# Substitutions in an antibody Fv against a barstar superfamily protein

The target was a barstar (barnase inhibitor) superfamily protein from Rhodobacterales.

Target sequence: MLRKVAIDCLAIQDWETFHDAFEQAFGFPGWYGRNLNAWIDCMTHLDEDGMSDFKALPDEIVILELSNANELKRIAPDILTATLEMTAFCNWRRAERGDPPLLLVSCYA

Starting Fv, numbered sequentially along each chain: VH: QVQLVQSGAEVKKPGSSVKVSCKASGGTLSDDSISWVRQAPGQGLEWMGGIIPRYGEANYAQKFQGRVTITADESTSTAYMELSSLRSEDTAVYYCAREDYSLLGAMDIWGQGTMVTVSS VL: DIQMTQSPSTLSASVGDRVTITCRASRDIRNYLAWYQQKPGKAPKLLIYLADTLQSGVPSRFSGSGSGTEFTLTISSLQPDDFATYYCQQDLMLNELTFGGGTKVEIK

Computed backbone of the complex, before any changes:
Amino acid sequence: MLRKVAIDCLAIQDWETFHDAFEQAFGFPGWYGRNLNAWIDCMTHLDEDGMSDFKALPDEIVILELSNANELKRIAPDILTATLEMTAFCNWRRAERGDPPLLLVSCYA
Amino acid sequence: QVQLVQSGAEVKKPGSSVKVSCKASGGTLSDDSISWVRQAPGQGLEWMGGIIPRYGEANYAQKFQGRVTITADESTSTAYMELSSLRSEDTAVYYCAREDYSLLGAMDIWGQGTMVTVSS
Amino acid sequence: DIQMTQSPSTLSASVGDRVTITCRASRDIRNYLAWYQQKPGKAPKLLIYLADTLQSGVPSRFSGSGSGTEFTLTISSLQPDDFATYYCQQDLMLNELTFGGGTKVEIK
């Protein structure tokens, strides 16, 4: 079962607005540290109770739709690259623990 | 094999700062995280924070937020930890450790430790 | 953050004994647990990761078990080289790694 979450990359210009966009989209917990390890923790565990407002159900895969990713590639290509790499790392973390992958990225850039 | 070599022991006065270095030899830091862990005499291990050298992004244990700064220079494969406003309670051995990407937060390689003594 | 509680804090045993050390997490951490050995004056050494996977070069007398909130480290036949302090560590939350308080194993 696929579940789509849209991130409008026009709202992202730096790491501060990166954290704003994802926190808003997923409802990260109030203790969200606004750093990359915190992002990885939240995104790795989207299927856990008590983490984020968003919760993926069993057998759901979350499609992360990065709209206007071409503009992010132009303005802050390092942030786009890191987003793709960290998403892959979240799935790798899960695979090494015997869990199914959770995230797919959909973008045109 | 990758080894983490730390800077030498330091004796500091209260109120000053200390900066400890951690250099990887025989490899690179770019694909792994580096953690800093301290141990006061006769006490347990205490995680202080870490850094992802590829992204230059550090995060800190809540207890140390505001007093510790962790940085990395990927080009020299060296991480740094600076602790400010030192007190006698900060007397400890400070370790750096590699979190292997494939071990997912387990620290498989440790530096030899740096003794920091804070006394007047 | 996730609190890790070890028991016992100190353990006395003879060479050849079966030794068991317990680690309890304040929440379900699945298998996100590592065990370390530390000898006096030395850096910690990774023994076990993923709760039950033995690190390369670690003697087979060491084993780990458990999942969720309760974990054990077992030394099947204690050797003189095993006199050390043992720590558990959770890595479910990379943003706030936490260690247990340690278990000192003393040889009688």
């Amino acid at each position: 079962m696929l579940r789509k979450v849209a991130i409008d990359c026009l709202a992202i210009q730096d790491w501060e607005t990166f954290h704003d966009a994802f926190e808003q989209a997923f409802g990260f917990p109030g203790w969200y540290g606004r750093n990359l390890n915190a992002w990885i923790d939240c995104m790795t565990h989207l299927d856990e109770d008590g983490m984020s407002d968003f919760k993926a159900l069993p057998d759901e895969i979350v499609i992360l739709e990065l709209s206007n990713a071409n503009e992010l590639k132009r303005i802050a290509p390092d942030i786009l690259t890191a987003t793709l790499e960290m998403t892959a790392f979240c799935n790798w973390r899960r695979a090494e623990r015997g869990d199914p992958p959770l995230l797919l990225v959909s973008c045109y850039a | 094999q990758v080894q983490l070599v730390q800077s030498g022991a330091e004796v500091k006065k209260p109120g000053s700062s200390v900066k400890v270095s951690c250099k990887a030899s025989g490899g690179t830091l770019s694909d792994d995280s580096i953690s800093w862990v301290r141990q006061a005499p006769g006490q347990g291990l205490e995680w202080m924070g870490g850094i992802i050298p590829r992204y230059g992004e550090a995060n800190y244990a809540q207890k140390f937020q505001g007093r510790v700064t962790i940085t990395a220079d990927e080009s020299t494969s060296t991480a740094y930890m600076e602790l400010s406003s030192l007190r006698s309670e900060d007397t400890a051995v400070y370790y750096c450790a590699r979190e292997d990407y494939s071990l997912l937060g387990a620290m498989d390689i440790w530096g030899q430790g740096t003794m920091v003594t804070v006394s007047s | 953050d996730i609190q890790m509680t070890q028991s016992p804090s100190t353990l006395s045993a003879s060479v050849g004994d079966r030794v068991t050390i317990t680690c309890r997490a304040s929440r379900d951490i699945r298998n996100y647990l590592a065990w370390y050995q530390q000898k006096p004056g030395k850096a910690p050494k990774l023994l076990i990761y993923l709760a039950d996977t033995l690190q390369s070069g670690v003697p087979s007398r060491f084993s780990g078990s458990g999942s969720g909130t309760e974990f054990t480290l077992t030394i099947s036949s204690l050797q003189p080289d095993d006199f050390a302090t043992y720590y558990c560590q959770q890595d479910l939350m990379l943003n706030e790694l936490t260690f247990g308080g340690g278990t000192k194993v003393e040889i009688k």

The structures and binding effects described here, however plausible, were computed rather than measured.

## Trial 1: light-chain N95→L

Light-chain N95, in CDR-L3, hydrogen-bonded to target N35, lay against A38 and bonded through its backbone to D41. With leucine there, the Fv underperformed the starting design, the initial reference, by a wide margin in silico. No reliable binding pose emerged, so new contacts could not be assigned. A greasy side chain probably suited this polar site poorly, and the substitution was dropped.

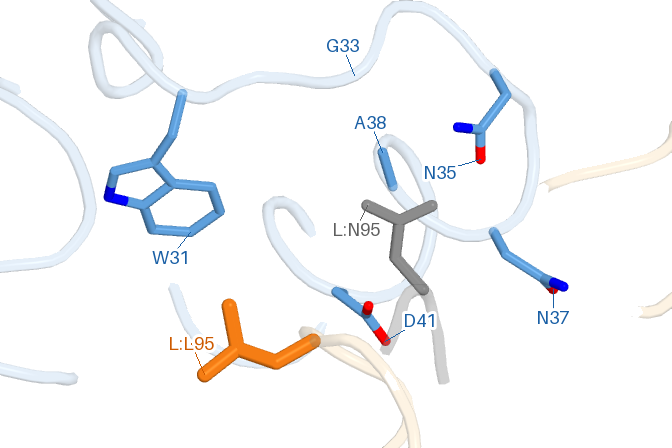
Light-chain N95→L, overlaid on the earlier pose near target N35, A38 and D41, with the old side chain gray, the new one orange and target residues blue. These views use one predicted model apiece and draw its polar contacts as dashes; the text goes by what most predictions agree on, which may be fewer bonds.

## Trial 2: heavy-chain Y101→I

In CDR-H3, heavy-chain Y101 rested on F89 and W92 of a target helix. Isoleucine was predicted to weaken binding and was not kept. It reached F89 but not W92, suggesting that a short, branched side chain was a poor replacement for a ring beside these aromatic residues.

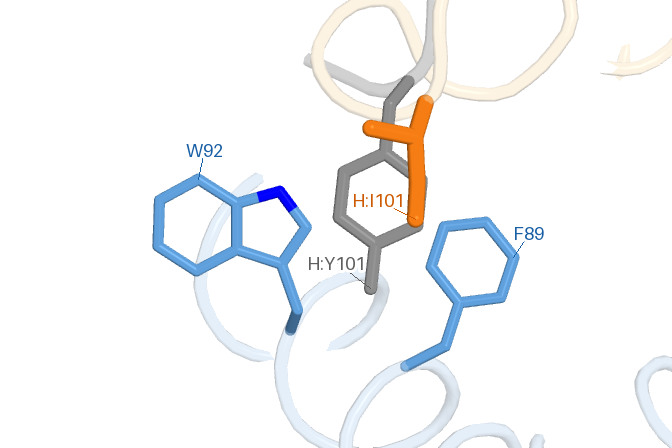
Heavy-chain Y101→I beside target F89 and W92.

## Trial 3: heavy-chain I52→L

Heavy-chain I52, in CDR-H2, only grazed target L36 and N37. The modelled interface improved with leucine, and this variant became the reference. L52 settled against target N37, while heavy-chain N59 ceased to pack there. Moving the branch point outward probably let a side chain of the same size fit more closely.

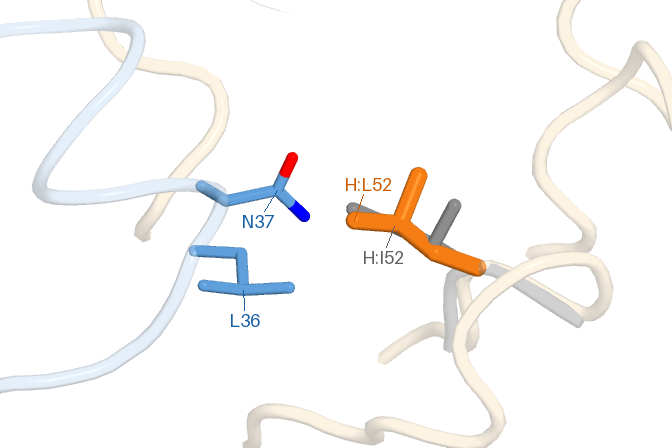
Heavy-chain I52→L beside target L36 and N37.

## Trial 4: light-chain L94→R

Light-chain L94 lay against target N37 and R93, its backbone bonded to D41. The arginine variant underperformed in silico and was discarded. R94 added a hydrogen bond to target N37 but brought positive charge close to R93, and light-chain L92 lost its backbone bond to target H45. Repulsion may have outweighed the new bond.

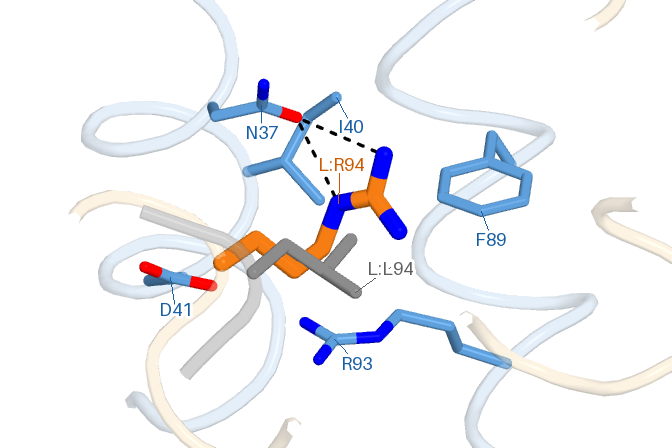
Light-chain L94→R among target N37, D41 and R93.

## Trial 5: heavy-chain N59→R and S102→F, light-chain L50→F

Heavy-chain N59 touched target N35 and hydrogen-bonded to N37, while heavy-chain S102 skimmed target W92 and E96. Light-chain L50, in CDR-L2, leaned on target R97. Together, the substitutions were predicted to weaken binding, so the reference stood.

Heavy-chain F102 packed against target W92, and light-chain F50 against E96 and R97, but heavy-chain R59 met target N37 without a hydrogen bond. The added bulk may not have repaid that loss, although no substitution could be blamed individually.

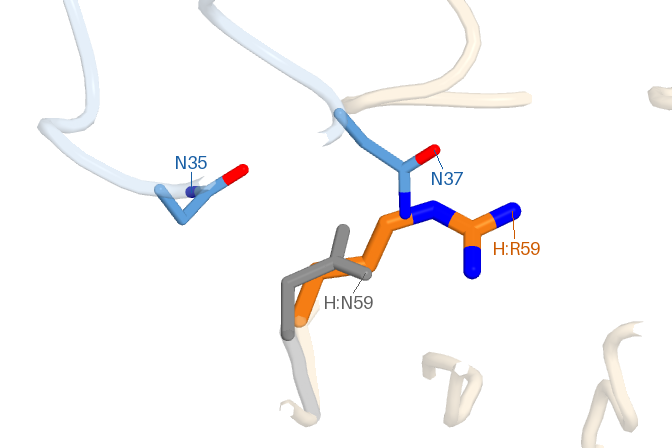
Heavy-chain N59→R beside target N35 and N37.

## Trial 6: light-chain T53→R, D91→Y and L92→Y

Light-chain T53 had no stable target contact. Its CDR-L3 partners in this trial both bonded through their backbones to target R93; D91 also formed a salt bridge with R97, and L92 touched and bonded to H45. The variant outperformed the reference in silico, and all three substitutions were carried forward.

Light-chain R53 formed a salt bridge with target E96 and bonded to its backbone. Light-chain Y91 kept the bond to target R93 while giving up the salt bridge, and Y92 stayed on target H45. Light-chain Y32 also gained a bond to the target R93 backbone. The new charge pair was a plausible contributor, but was not tested alone.

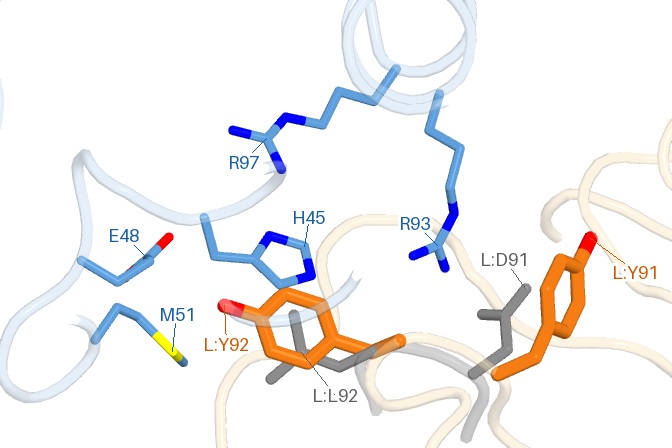
Light-chain L92→Y and D91→Y near target H45, R93 and R97.

## Trial 7: heavy-chain E57→L and N59→S, light-chain M93→K

Heavy-chain E57 lay against target N35 and L36 and bonded to the L36 backbone, with heavy-chain N59 alongside at N35 and N37. Light-chain M93 packed against target W31, D41 and M51. The modelled interface deteriorated, and the set was rejected.

Heavy-chain S59 bonded to target N35 and N37, but L57 traded its backbone partner for contact with target W15. Light-chain K93 scarcely reached target W31 and D41. A charged tip may have suited this partly nonpolar patch less well than methionine.

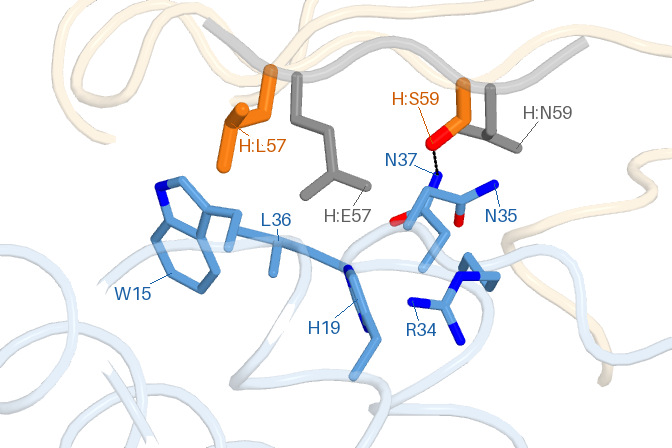
Heavy-chain E57→L and N59→S near target W15, N35, L36 and N37.

## Trial 8: light-chain N95→W

Light-chain N95 still bonded to target N35 and D41 and touched A38. Tryptophan was predicted to weaken binding and was not retained. It spread across target W31, N37, A38 and D41, keeping the backbone bond but losing the bond to N35. Together with the leucine result, this suggested that the site preferred a small polar group to more hydrophobic surface.

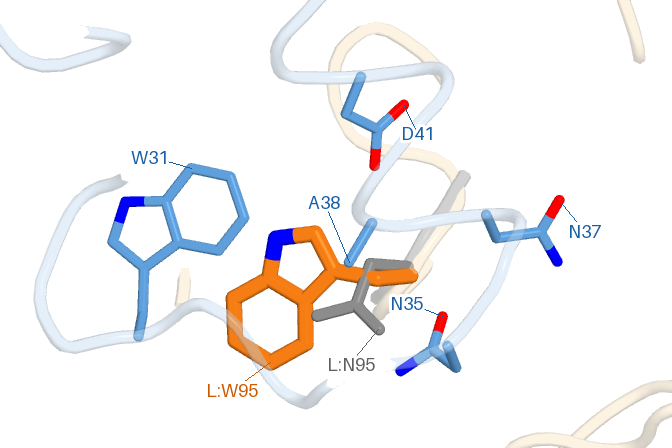
Light-chain N95→W among target W31, N35, N37, A38 and D41.

## Trial 9: heavy-chain Y101→D and S102→M, light-chain Y92→L

In the reference, heavy-chain Y101 touched target F89 and bonded to N37, heavy-chain S102 brushed target W92, and light-chain Y92 engaged target H45. This combination severely underperformed in silico and was abandoned.

Heavy-chain M102 packed against target W92, and the restored light-chain L92 bonded through its backbone to target H45 and R93. Heavy-chain D101 remained against target F89 but lost the N37 bond. Placing a carboxylate against a nonpolar ring was a likely cost, though the other substitutions may have contributed.

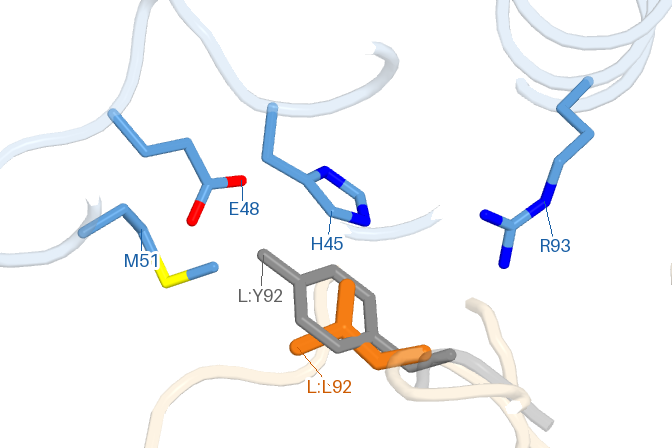
Light-chain Y92→L near target H45 and R93.

## Trial 10: heavy-chain Y55→T and L104→M, light-chain Y92→E

Heavy-chain Y55 covered target L36 and A82 and hydrogen-bonded to E85. Heavy-chain L104 lay along target W92, R93 and E96, and light-chain Y92 sat on target H45. Predicted binding was essentially unchanged, and the reference was retained.

Heavy-chain T55 lost target E85 but reached W15, while M104 added contact with target F89 and a backbone bond to R93. Light-chain E92 hydrogen-bonded to target H45. Gains and losses may have cancelled, or each change may have mattered little.

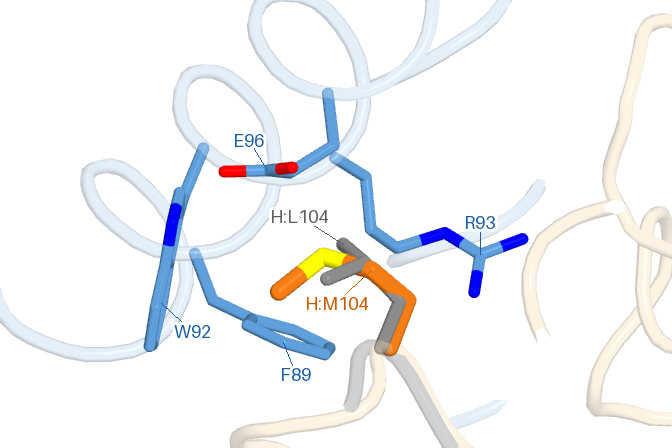
Heavy-chain L104→M beside target F89, W92, R93 and E96.

## Trial 11: heavy-chain E57→Y and N59→Y, light-chain R30→E

Heavy-chain E57 and N59 held the target stretch from N35 to N37. Light-chain R30, in CDR-L1, formed salt bridges with target D47, E48 and D99, although it also lay against the positive R97. The modelled interface deteriorated, and none of the substitutions was kept.

Heavy-chain Y57 extended to target W15, H19 and the R34 backbone, and Y59 preserved the bond to target N37. Light-chain E30, however, lost the salt bridges and faced the like charge of target E48. That reversal plausibly outweighed the tyrosines' extra contacts.

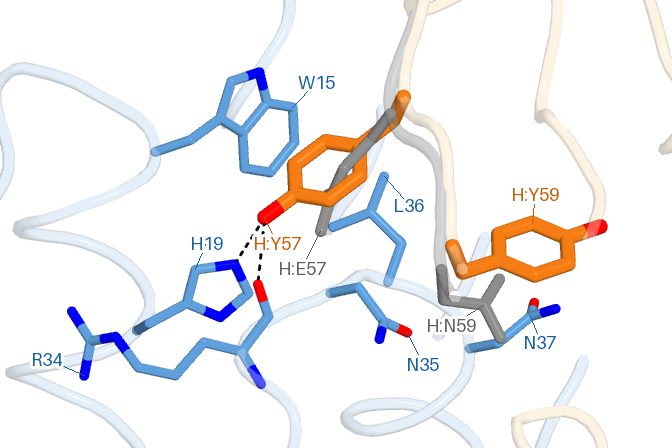
Heavy-chain E57→Y and N59→Y near target W15, H19, R34, N35 and N37.

## Trial 12: heavy-chain Y55→V

Heavy-chain Y55 spanned target L36, A82 and E85. Valine performed about as well in silico but was not adopted. Like threonine, it touched target W15 and L36 without bonding to E85, while heavy-chain E57 gained a bond to target H19. The tyrosine's hydrogen bond therefore seemed dispensable, perhaps because neighbouring contacts could adjust.

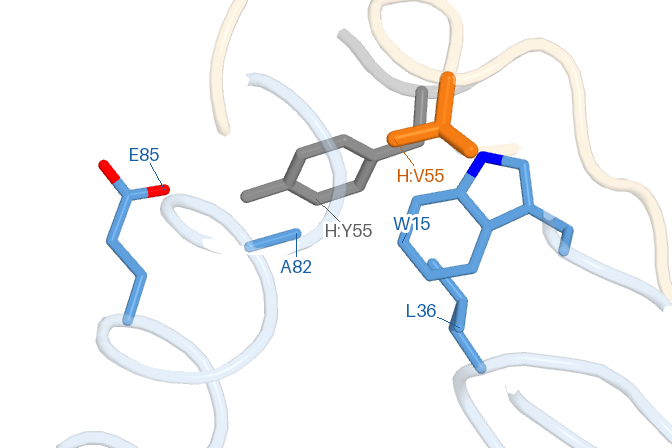
Heavy-chain Y55→V near target W15, L36, A82 and E85.

## Trial 13: light-chain R30→K

Light-chain R30 sat among the acidic target residues D47, E48 and D99, close to R97. Lysine was predicted to strengthen binding, giving a new reference. K30 still packed against target R97 but kept only the E48 salt bridge. Its charge was no longer close to that of R97, so relief of repulsion may have been worth more than the lost bridges.

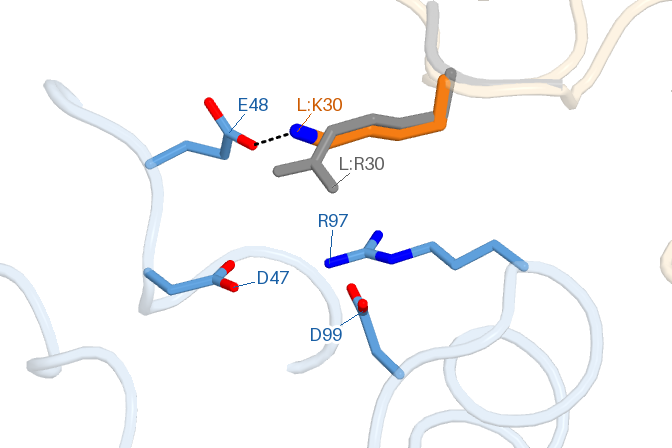
Light-chain R30→K among target D47, E48, R97 and D99.

## Trial 14: light-chain Y91→L

Light-chain Y91 engaged the target only through a backbone hydrogen bond to R93. With leucine, the modelled interface was about as good, and tyrosine was kept. L91 made the same bond, as the original aspartate had, consistent with a main-chain interaction that needed no particular side chain.

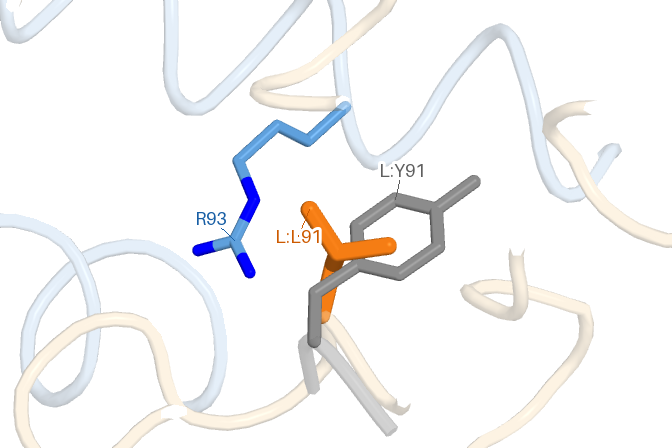
Light-chain Y91→L beside target R93.

## Trial 15: heavy-chain E57→K

Heavy-chain E57 touched target N35 and L36 and bonded to the L36 backbone. Reversing its charge made little difference to predicted binding, and the reference stayed. K57 lost the bond and lay against target W15 and L36. Neither residue formed a salt bridge, which may explain the indifference to charge.

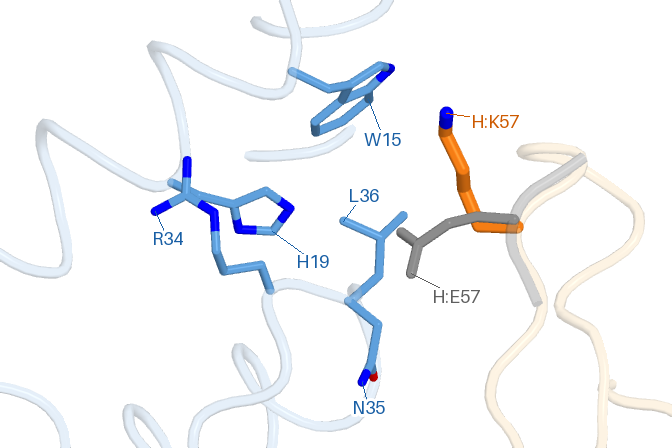
Heavy-chain E57→K near target W15, N35 and L36.

## Trial 16: heavy-chain Y101→F and L104→Q, light-chain N95→S

Heavy-chain Y101 rested on target F89, while L104 lay along target W92, R93 and E96, with a backbone bond to R93. Light-chain N95 contacted target N35, A38 and D41. The variant outperformed the reference in silico and replaced it.

Heavy-chain contacts thinned: F101 only brushed target F89, and Q104 packed against F89 alone. Light-chain S95 lost the bond to target N35 but fitted against N37 and A38, bonding to D41 through both backbone and side chain. A small hydroxyl beside that carboxylate offered a plausible explanation, though serine's contribution was not isolated.

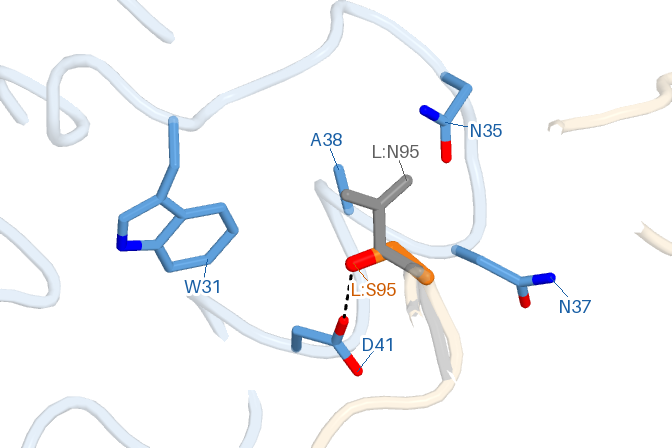
Light-chain N95→S among target N35, N37, A38 and D41.

## Trial 17: heavy-chain E57→N and N59→S, light-chain M93→Y

Heavy-chain E57 and N59 bonded to the target L36 backbone and N37, respectively, and light-chain M93 lay against target W31 and D41. These substitutions were predicted to weaken binding and were set aside.

Both heavy-chain replacements preserved their predecessors' contacts, and light-chain Y93 additionally reached target M51, though neighbouring Y92 lost its backbone bond to target R93. The contacts offered no clear explanation.

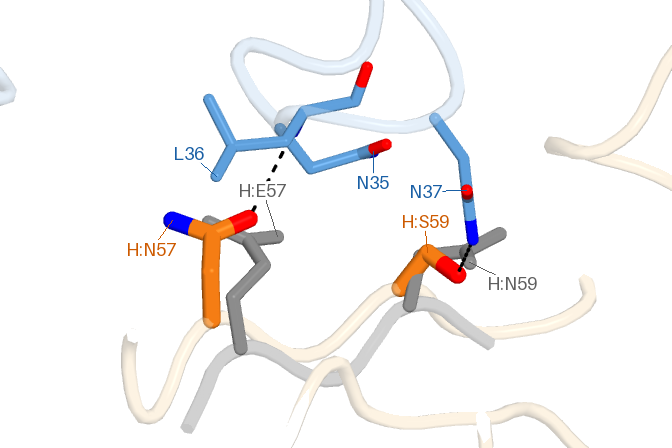
Heavy-chain E57→N and N59→S beside target N35, L36 and N37.

## Trial 18: heavy-chain R54→Y, light-chain L50→F and L94→F

Heavy-chain R54 formed a salt bridge with target E85. Light-chain L50 touched target E96, and L94 nestled among target N37, F89 and R93, its backbone bonded to D41. The modelled interface deteriorated sharply, and the variant was rejected.

Heavy-chain Y54 made only glancing contact with target E85. Light-chain F50 stayed on target E96, and F94 additionally reached target I40, while light-chain S95 lost contact with target N37. Loss of the salt bridge and crowding in CDR-L3 were both possible causes.

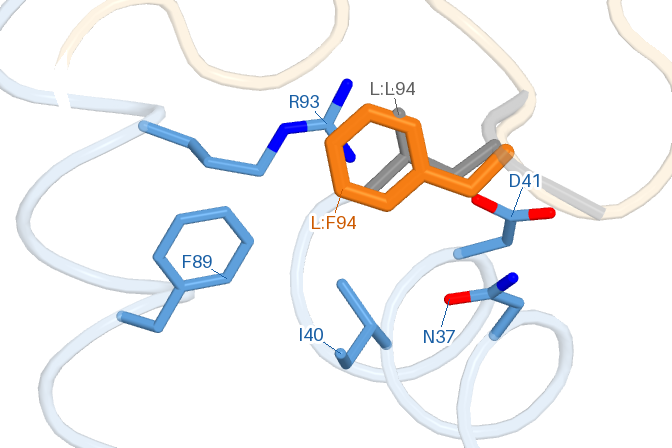
Light-chain L94→F among target N37, I40, D41, F89 and R93.

## The final design and what the target wants

The best design was the reference from trial 16, which far outperformed the starting Fv in silico and had a confidently modelled interface. It carried heavy-chain I52→L, Y101→F and L104→Q, and light-chain R30→K, T53→R, D91→Y, L92→Y and N95→S.

Final sequence: VH: QVQLVQSGAEVKKPGSSVKVSCKASGGTLSDDSISWVRQAPGQGLEWMGGILPRYGEANYAQKFQGRVTITADESTSTAYMELSSLRSEDTAVYYCAREDFSLQGAMDIWGQGTMVTVSS VL: DIQMTQSPSTLSASVGDRVTITCRASRDIKNYLAWYQQKPGKAPKLLIYLADRLQSGVPSRFSGSGSGTEFTLTISSLQPDDFATYYCQQYYMLSELTFGGGTKVEIK

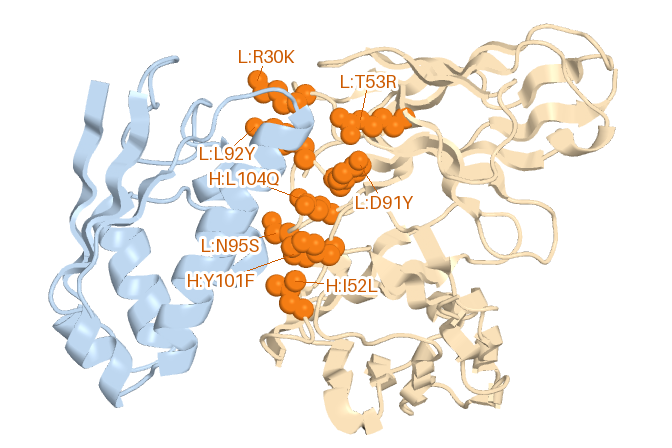
The final complex, with the target pale blue, the Fv pale orange and side chains that differ from the start shown as orange spheres.

Light-chain residues 91 to 95 formed the heart of the interface, bonding through their backbones to target D41, H45 and R93. Here the predictions favored a small polar side chain at 95 and retention of methionine at 93 and leucine at 94, whereas 91 accepted either tyrosine or leucine. Elsewhere on the light chain, they favored lysine at 30, facing target E48. Arginine at 53 belonged to a beneficial set, although its salt bridge with target E96 was not a steady feature of the final model.

On the heavy chain, the predictions favored leucine at 52, an aromatic ring at 101 near target F89 and, on evidence from combined substitutions only, keeping R54 opposite target E85 and N59 beside target N37. Positions 55 and 57 were more permissive.

The predictions argued against large hydrophobic residues at light-chain 95, positive charge crowding target R93 or R97 and, less directly, negative charge against target E48 or F89. Overall, they favored side chains matched in size and charge to their surroundings over those that simply touched more of the target.